# Side-chain replacements in a minibinder against a DUF5830 protein

An arginine projects from a helix of the DUF5830 family protein of *Halocatena marina*, offering a binder both a positive charge and a long aliphatic stem. It belongs to a largely helical site, which a 66-residue minibinder faces with its second and third helices. Every structure and every verdict on binding here comes from computation, not from experiment.

Target sequence: MSDDPIEIGVQLLERLEHAELSLAETIDRLETITTHPATTRAILETAQARGIIERDGATVKPVGGRFLQFQSEVITKDGDFTCRRCGSQLSTGYFMRLEAGEHGPFGSTCIRKVTGRE

Starting binder: DRLEDFKKYFAKLYKEFKKKYGDAAEPYKEEYDKAVKKLEKDPDNDIAWDYALIVPEHMARRLAKN

A model of the two together, with the target as the first chain:
């Protein structure tokens, strides 16, 4: 069972609703998966090769169109969590159910920001 | 010279980053070294530049998040 950061990253990018992201915004989302720049490069190279993103200079354009379905692909769990994006303590964690594995926890605001639902 | 400016920018960020993160900074230096090696051979390669910029962007964002 793979918690492959490259596959999780590619699948995250596939679910984004943004029309475009700066490199900084893209890295903000990918930092929820990895802090290693070689892994970030591998995610972006793989996503581009698969047609999930397009690049226009430093701009990243998600073109996957498989937006995260919050009713069926977001799992909530009660407990004591730390948001992977902002580091806040949470009593309810939100997790993305990706084919490559669960990705989270996030606060409710951060999961919407990451995916572009907001 | 764009490559010279990039090297100066990385050096500034890396000094602070290494101080804060210690050995965890090494993957950033390794990726930087690979990017510079490619750009020294092919400084007009826009794709190589796009990927090189990932390194300082990661570093700057992590330093800013504290």
């Amino acid at each position: 069972m793979s918690d492959d950061p490259i596959e999780i990253g590619v699948q995250l990018l596939e679910r984004l609703e943004h029309a475009e992201l700066s490199l900084a915004e893209t890295i903000d989302r990918l930092e929820t998966i990895t802090t290693h720049p070689a892994t970030t490069r591998a995610i972006l190279e793989t996503a581009q090769a698969r047609g999930i993103i397009e690049r226009d200079g430093a701009t990243v354009k998600p073109v996957g169109g498989r937006f995260l379905q919050f009713q069926s692909e977001v799992i909530t769990k009660d407990g004591d969590f730390t948001c992977r994006r902002c580091g806040s303590q949470l009593s309810t964690g939100y997790f993305m159910r990706l084919e490559a594995g669960e990705h989270g926890p996030f606060g409710s605001t951060c999961i919407r920001k990451v995916t572009g639902r907001e | 010279d764009r490559l010279e400016d990039f090297k100066k920018y990385f050096a500034k960020l890396y000094k602070e980053f290494k101080k804060k993160y210690g050995d965890a900074a090494e993957p950033y230096k390794e990726e930087y070294d690979k990017a510079v090696k490619k750009l020294e051979k092919d400084p007009d390669n826009d794709i190589a530049w796009d990927y090189a910029l990932i390194v300082p962007e990661h570093m700057a964002r992590r330093l800013a998040k504290n």

The arginine is the target's R41, and it begins in a salt bridge with the binder's E31. Nearby on the target lie P37, nonpolar L23, I27 and L44, and acidic D28, E31 and E45. Both chains have an E31, so its owner is always specified. Each mutant is made from, and compared with, the incumbent, meaning the best design so far.

## Y28H+R61H

Y28H+R61H is expected to improve binding. On helix 2, binder H28 keeps the tyrosine's contact with target P37 but gives up a hydrogen bond to the T35 backbone. On helix 3, R61 forms salt bridges with the target's D28 and E31; H61 substitutes hydrogen bonds and still lies against I27.

These acids evidently can be served by a hydrogen-bond donor with no full charge, although neither replacement can be credited separately. The mutant becomes the incumbent.

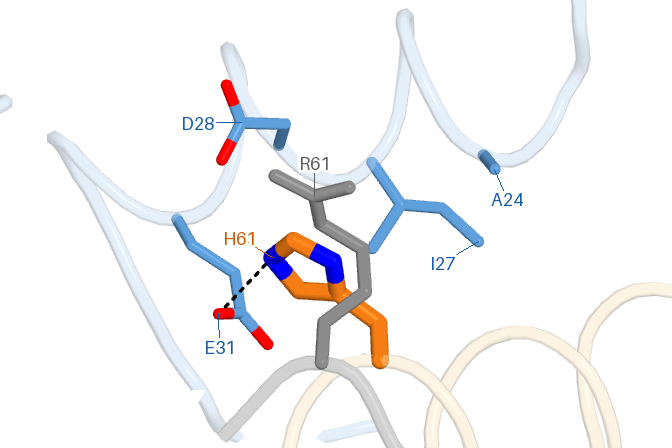
R61H is shown with target A24, I27, D28 and E31, with the old side chain in gray, the new one in orange and target residues in blue. Each close-up shows one of several predicted models, with close polar atoms joined by dashes; only those that persist from model to model count as bonds in the text.

## D50Q

With D50Q introduced, the predicted affinity holds about steady. Binder D50, on helix 3, rests against target R55, makes a backbone hydrogen bond to it, and also bonds to the G57 backbone. Glutamine preserves the R55 contacts and trades the G57 bond for one to Q48. The exchange looks roughly even, suggesting that a negative charge is dispensable here. The incumbent keeps D50.

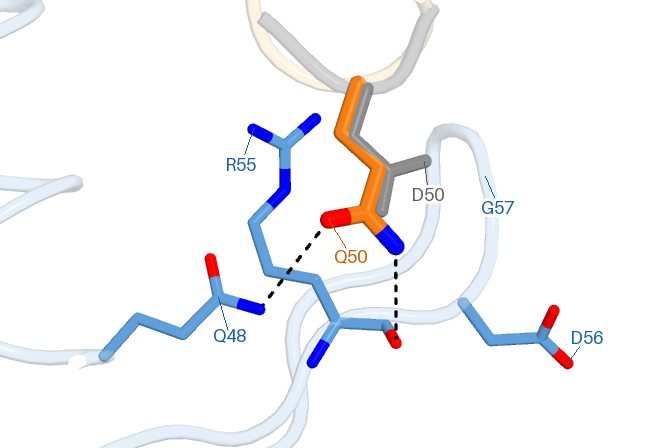
D50Q is shown with target Q48, R55, D56 and G57.

## P27H+L53V

The P27H+L53V mutant is judged far worse than the incumbent in predicted binding. Binder P27, on helix 2, touches target P37, while L53, on helix 3, meets the G57 loop. The mutant cannot be placed reliably on the target, so its contacts are unknown. Histidine is bulkier and more polar than proline, and valine is shorter and less suited to a helix than leucine. Either could be responsible, and neither is kept.

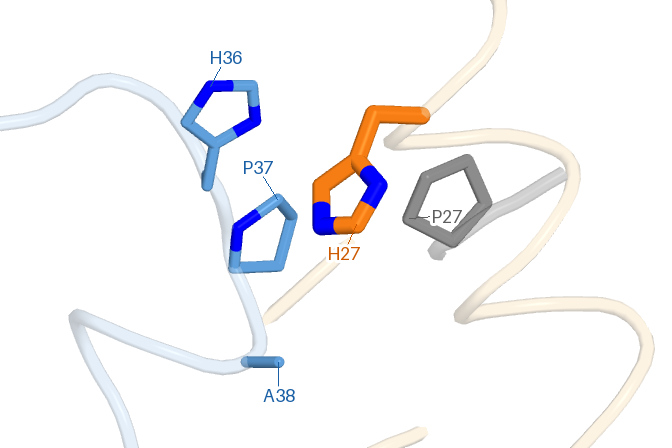
P27H is shown with target H36, P37 and A38.

## H28Y+D50W

For H28Y+D50W, the modelled interface binds about as well as before. Restoring tyrosine at binder position 28 restores the hydrogen bond to the target's T35 backbone. W50 spreads its indole across target L23, L44, R55 and V60. Elsewhere, the binder's E31 and I54 lose packing against R41, and L53 leaves G57, which may offset the gains. A new hydrophobic patch need not mean a better interface, and the incumbent stands.

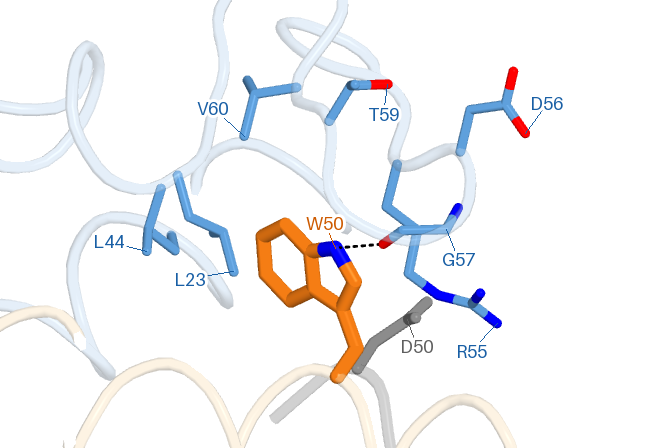
D50W is shown with target L23, L44, R55, D56, G57, T59 and V60.

## E31S

Here E31S sharply lowers predicted binding, leaving no dependable model of the complex. The binder's E31, on helix 2, lies along target P37, A38 and R41 and pairs with the arginine's charge. Serine has neither the reach nor the charge to do the same. Because this replacement is made alone, it shows that the position matters, though not which property matters more. Glutamate stays.

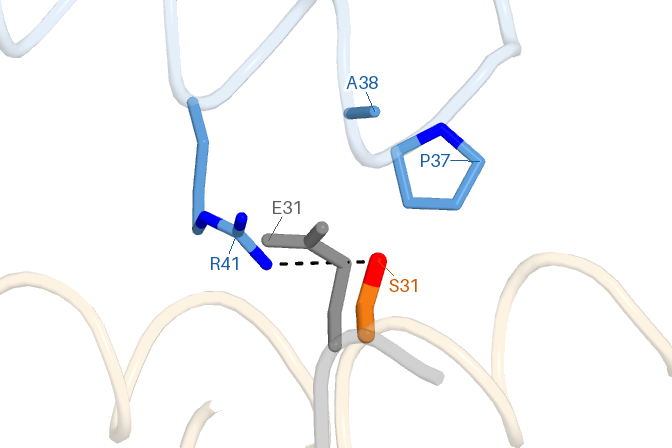
Binder E31S is shown with target P37, A38 and R41.

## L53F

L53F is expected to weaken binding. The binder's leucine fits against target G57, whereas phenylalanine loses that contact and only grazes L23. Packing also lapses between binder I54 and target R41, and between binder H58 and target T40. A rigid ring may sit poorly beside the loop and shift helix 3. The incumbent retains L53.

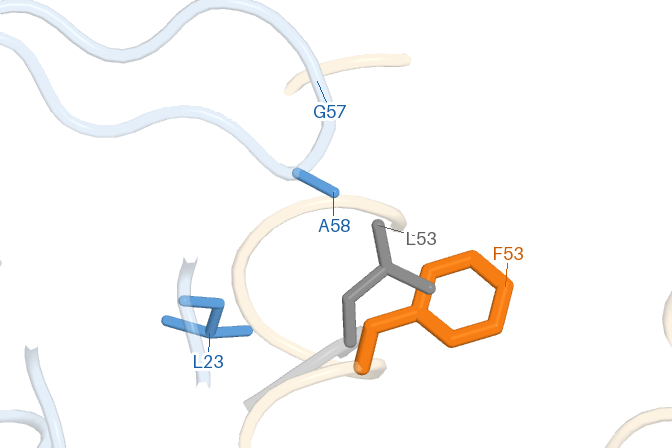
L53F is shown with target L23, G57 and A58.

## E31L+L53M

With E31L+L53M introduced, the computed affinity falls steeply. Binder L31 still touches target P37, but the A38 and R41 contacts disappear, including the salt bridge. M53, like F53, leaves G57 and just brushes L23. Hydrophobic bulk at position 31 appears to be no substitute for a carboxylate, although the methionine may share the blame. Both are discarded.

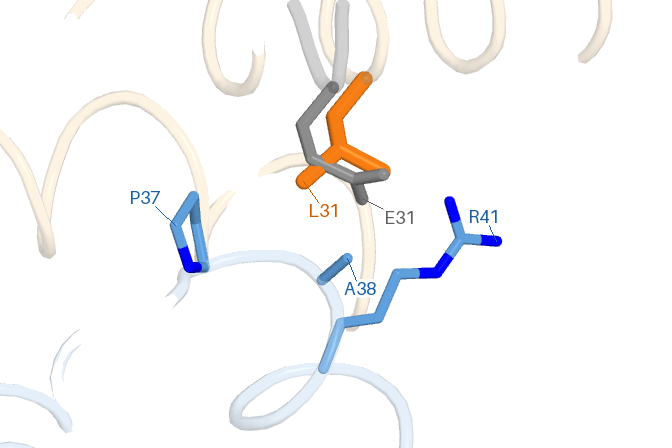
Binder E31L is shown with target P37, A38 and R41.

## E31R+I54F

Set against the incumbent, E31R+I54F is predicted to bind far worse, and no trustworthy arrangement of the complex emerges. Arginine at binder position 31 would put a positive charge opposite target R41. Binder I54, on helix 3, nestles among target L23, L44 and R41, where a phenyl ring may not fit. Repulsion and crowding are both plausible, but this pair cannot separate them. The incumbent is unchanged.

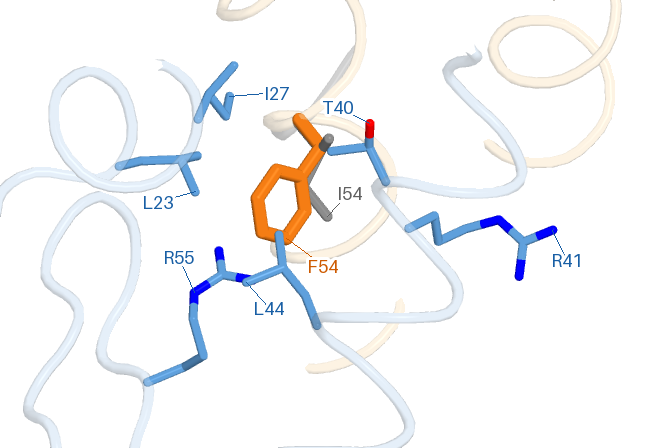
I54F is shown with target L23, I27, T40, R41, L44 and R55, with the mutant laid onto the earlier design's pose.

## E57R+K65L

For E57R+K65L, the modelled interface binds worse. Binder E57, on helix 3, lies against target L23, A24 and I27. Arginine keeps the A24 and I27 contacts and adds a salt bridge to D28. Farther along the helix, however, K65L removes a salt bridge to the target's E31, leaving only a glancing contact with C86. The new ion pair apparently fails to repay the losses, and neither replacement is carried forward.

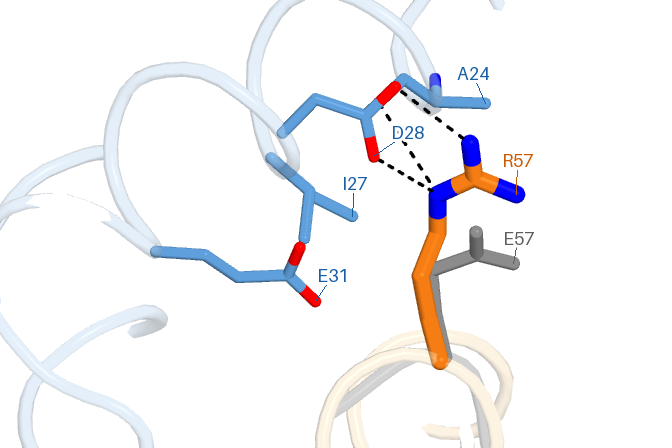
E57R is shown with target A24, I27, D28 and E31, with the old binder laid onto the new pose.

## E57D

Here E57D greatly lowers predicted binding. Aspartate preserves the binder's charge but is one methylene shorter; it loses target A24 and I27 and scarcely reaches L23. Binder D50 and L53 also lose packing against target R55 and G57, respectively.

The glutamate probably serves through its length, laying its aliphatic portion on a nonpolar surface. That would fit the long R57 retaining A24 and I27 despite its opposite charge. E57 remains.

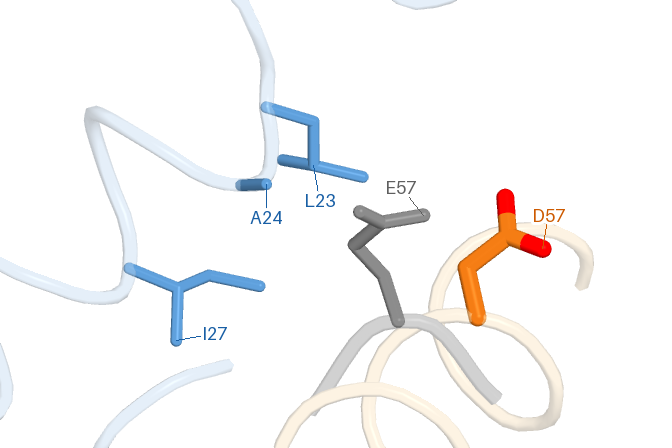
E57D is shown with target L23, A24 and I27.

## I54S+K65D

I54S+K65D is expected to weaken binding severely, and the mutant finds no convincing position on the target. Serine at binder position 54 would withdraw nonpolar bulk from target L23, R41 and L44. Aspartate at 65 would replace the lysine's attraction to the target's E31 with repulsion. Either could account for the result, and the incumbent keeps both original residues.

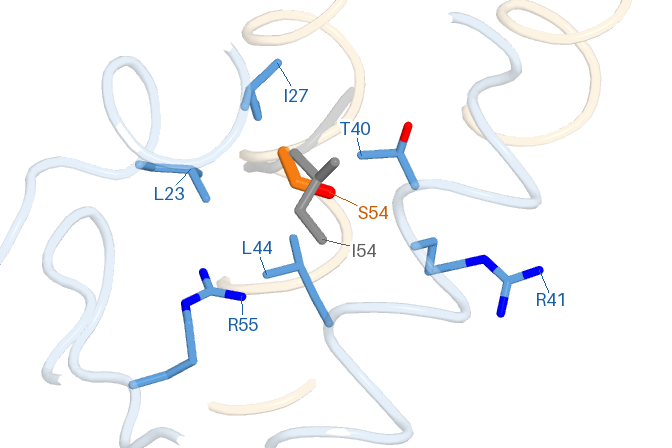
I54S is shown with target L23, I27, T40, R41, L44 and R55, with the mutant laid onto the earlier design's pose.

## H58Y

With H58Y introduced, the predicted affinity rises. Binder H58, on helix 3, sits among target I27, P37 and T40 and hydrogen-bonds to the target's E31. Tyrosine keeps those neighbors, now packs against that glutamate, and hydrogen-bonds to the T35 backbone. The larger ring probably fills the space better while its hydroxyl finds a polar partner. Although binder H61 loses its bond to target D28, the mutant becomes the incumbent.

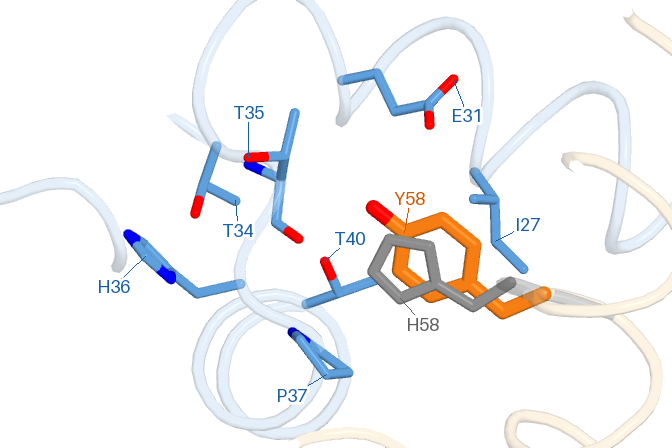
H58Y is shown with target I27, E31, T34, T35, H36, P37 and T40.

## I54L

The I54L mutant is judged far worse than the incumbent in computed binding. Binder L54 touches the same target residues as isoleucine, namely L23, R41 and L44, so its own contacts do not explain the drop. Elsewhere, binder D50, L53 and H61 lose packing against target R55, G57 and D28, respectively. Moving the side chain's branch point may alter how the whole helix sits. I54 stays.

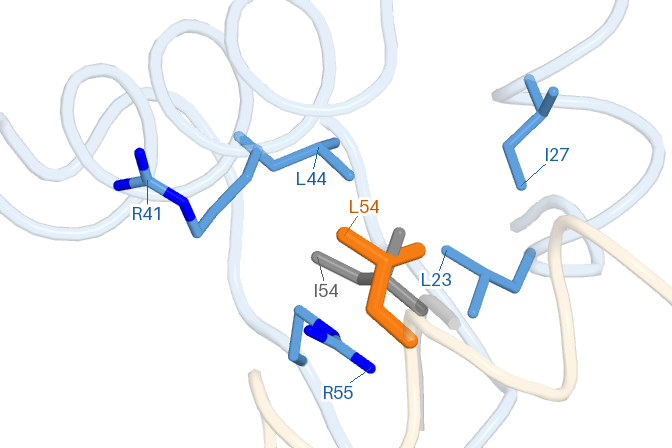
I54L is shown with target L23, I27, R41, L44 and R55.

## Y51N

For Y51N, the modelled interface binds better. In the incumbent, Y51 on helix 3 merely leans against target E45. Asparagine hydrogen-bonds to E45 and contacts R41 as well, while binder Y58 gains a hydrogen bond to the target's E31. A compact amide seems to suit this charged patch better than a large ring. N51 joins the incumbent.

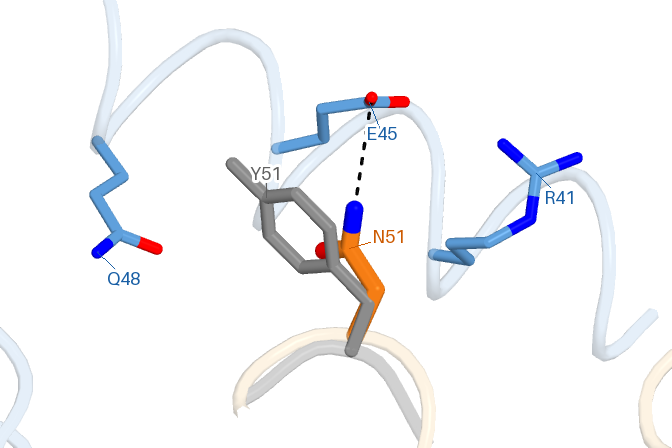
Y51N is shown with target R41, E45 and Q48.

## K20R+H61Y

Here K20R+H61Y raises predicted binding. Binder position 20, on helix 1, has no lasting contact with the target as either lysine or arginine. H61 touches target D28 and hydrogen-bonds to the target's E31; Y61 bonds to both acids and extends its packing over A24 and I27.

Tyrosine's combination of a broad ring and a donor hydroxyl is the likelier explanation, but no mutant isolates it. Both replacements enter the incumbent.

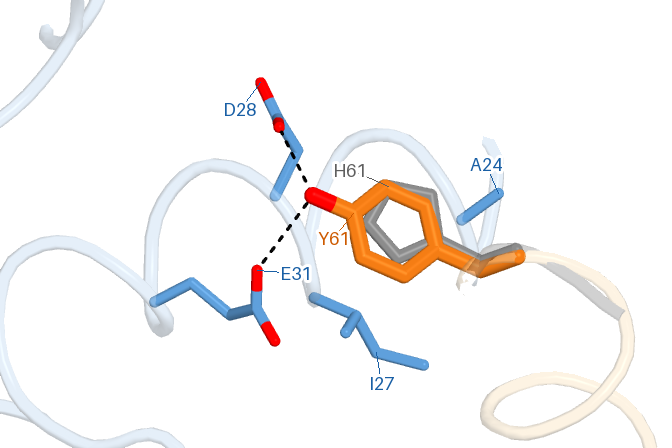
H61Y is shown with target A24, I27, D28 and E31.

## E31W+I54N

E31W+I54N is expected to weaken binding drastically, and no reliable bound structure is obtained. Tryptophan at binder position 31 cannot form the salt bridge to target R41, and asparagine at 54 would bring a polar amide against L23 and L44. Their separate costs are unknown, and neither is adopted.

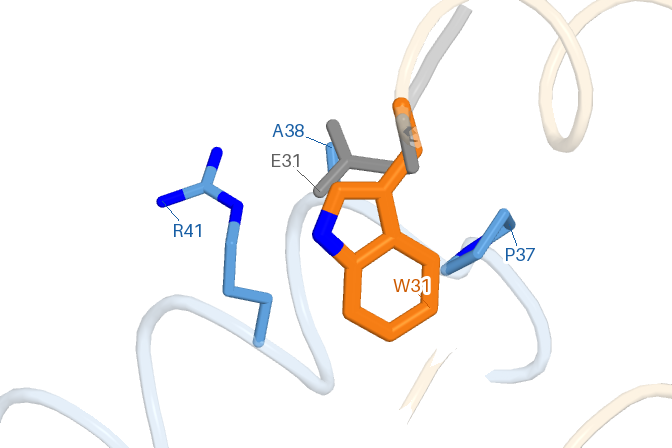
Binder E31W is shown with target P37, A38 and R41, with the mutant laid onto the earlier design's pose.

## The resulting design

The best design overall differs from the start by K20R+Y28H+Y51N+H58Y+R61Y. It is predicted to bind far better than the starting binder, and its interface is modelled with confidence.

Final binder: DRLEDFKKYFAKLYKEFKKRYGDAAEPHKEEYDKAVKKLEKDPDNDIAWDNALIVPEYMAYRLAKN

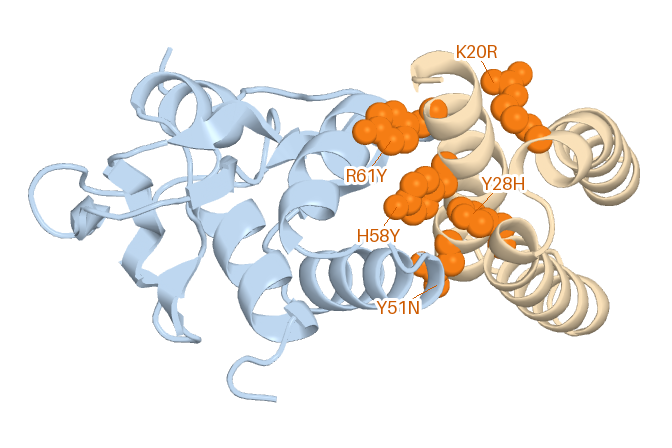
The whole final complex is shown with the target in pale blue, the binder in pale orange and the side chains that differ from the start as orange spheres.

## What this target wants

The predictions favor a binder that meets target R41 with glutamate at position 31 and fits isoleucine at 54 among L23, R41 and L44. Every mutant altering either position fares far worse, including the lone replacements E31S and I54L.

Along helix 3, they favor a small amide at 51 for target E45, leucine at 53 beside the G57 loop, and the reach of glutamate at 57. Tyrosine is favored at 58 and probably at 61, where the target mixes nonpolar surface around I27 with acidic hydrogen-bond partners. Lysine at 65, opposite the target's E31, and proline at 27, against P37, seem worth keeping, though both are tested only in pairs. Positions 28 and 50 appear more tolerant.

The predictions argue against removing the acid opposite R41, placing a phenyl ring at 53, shortening 57 or reshaping 54. At this site, even a replacement that conserves charge or size can carry a large predicted cost.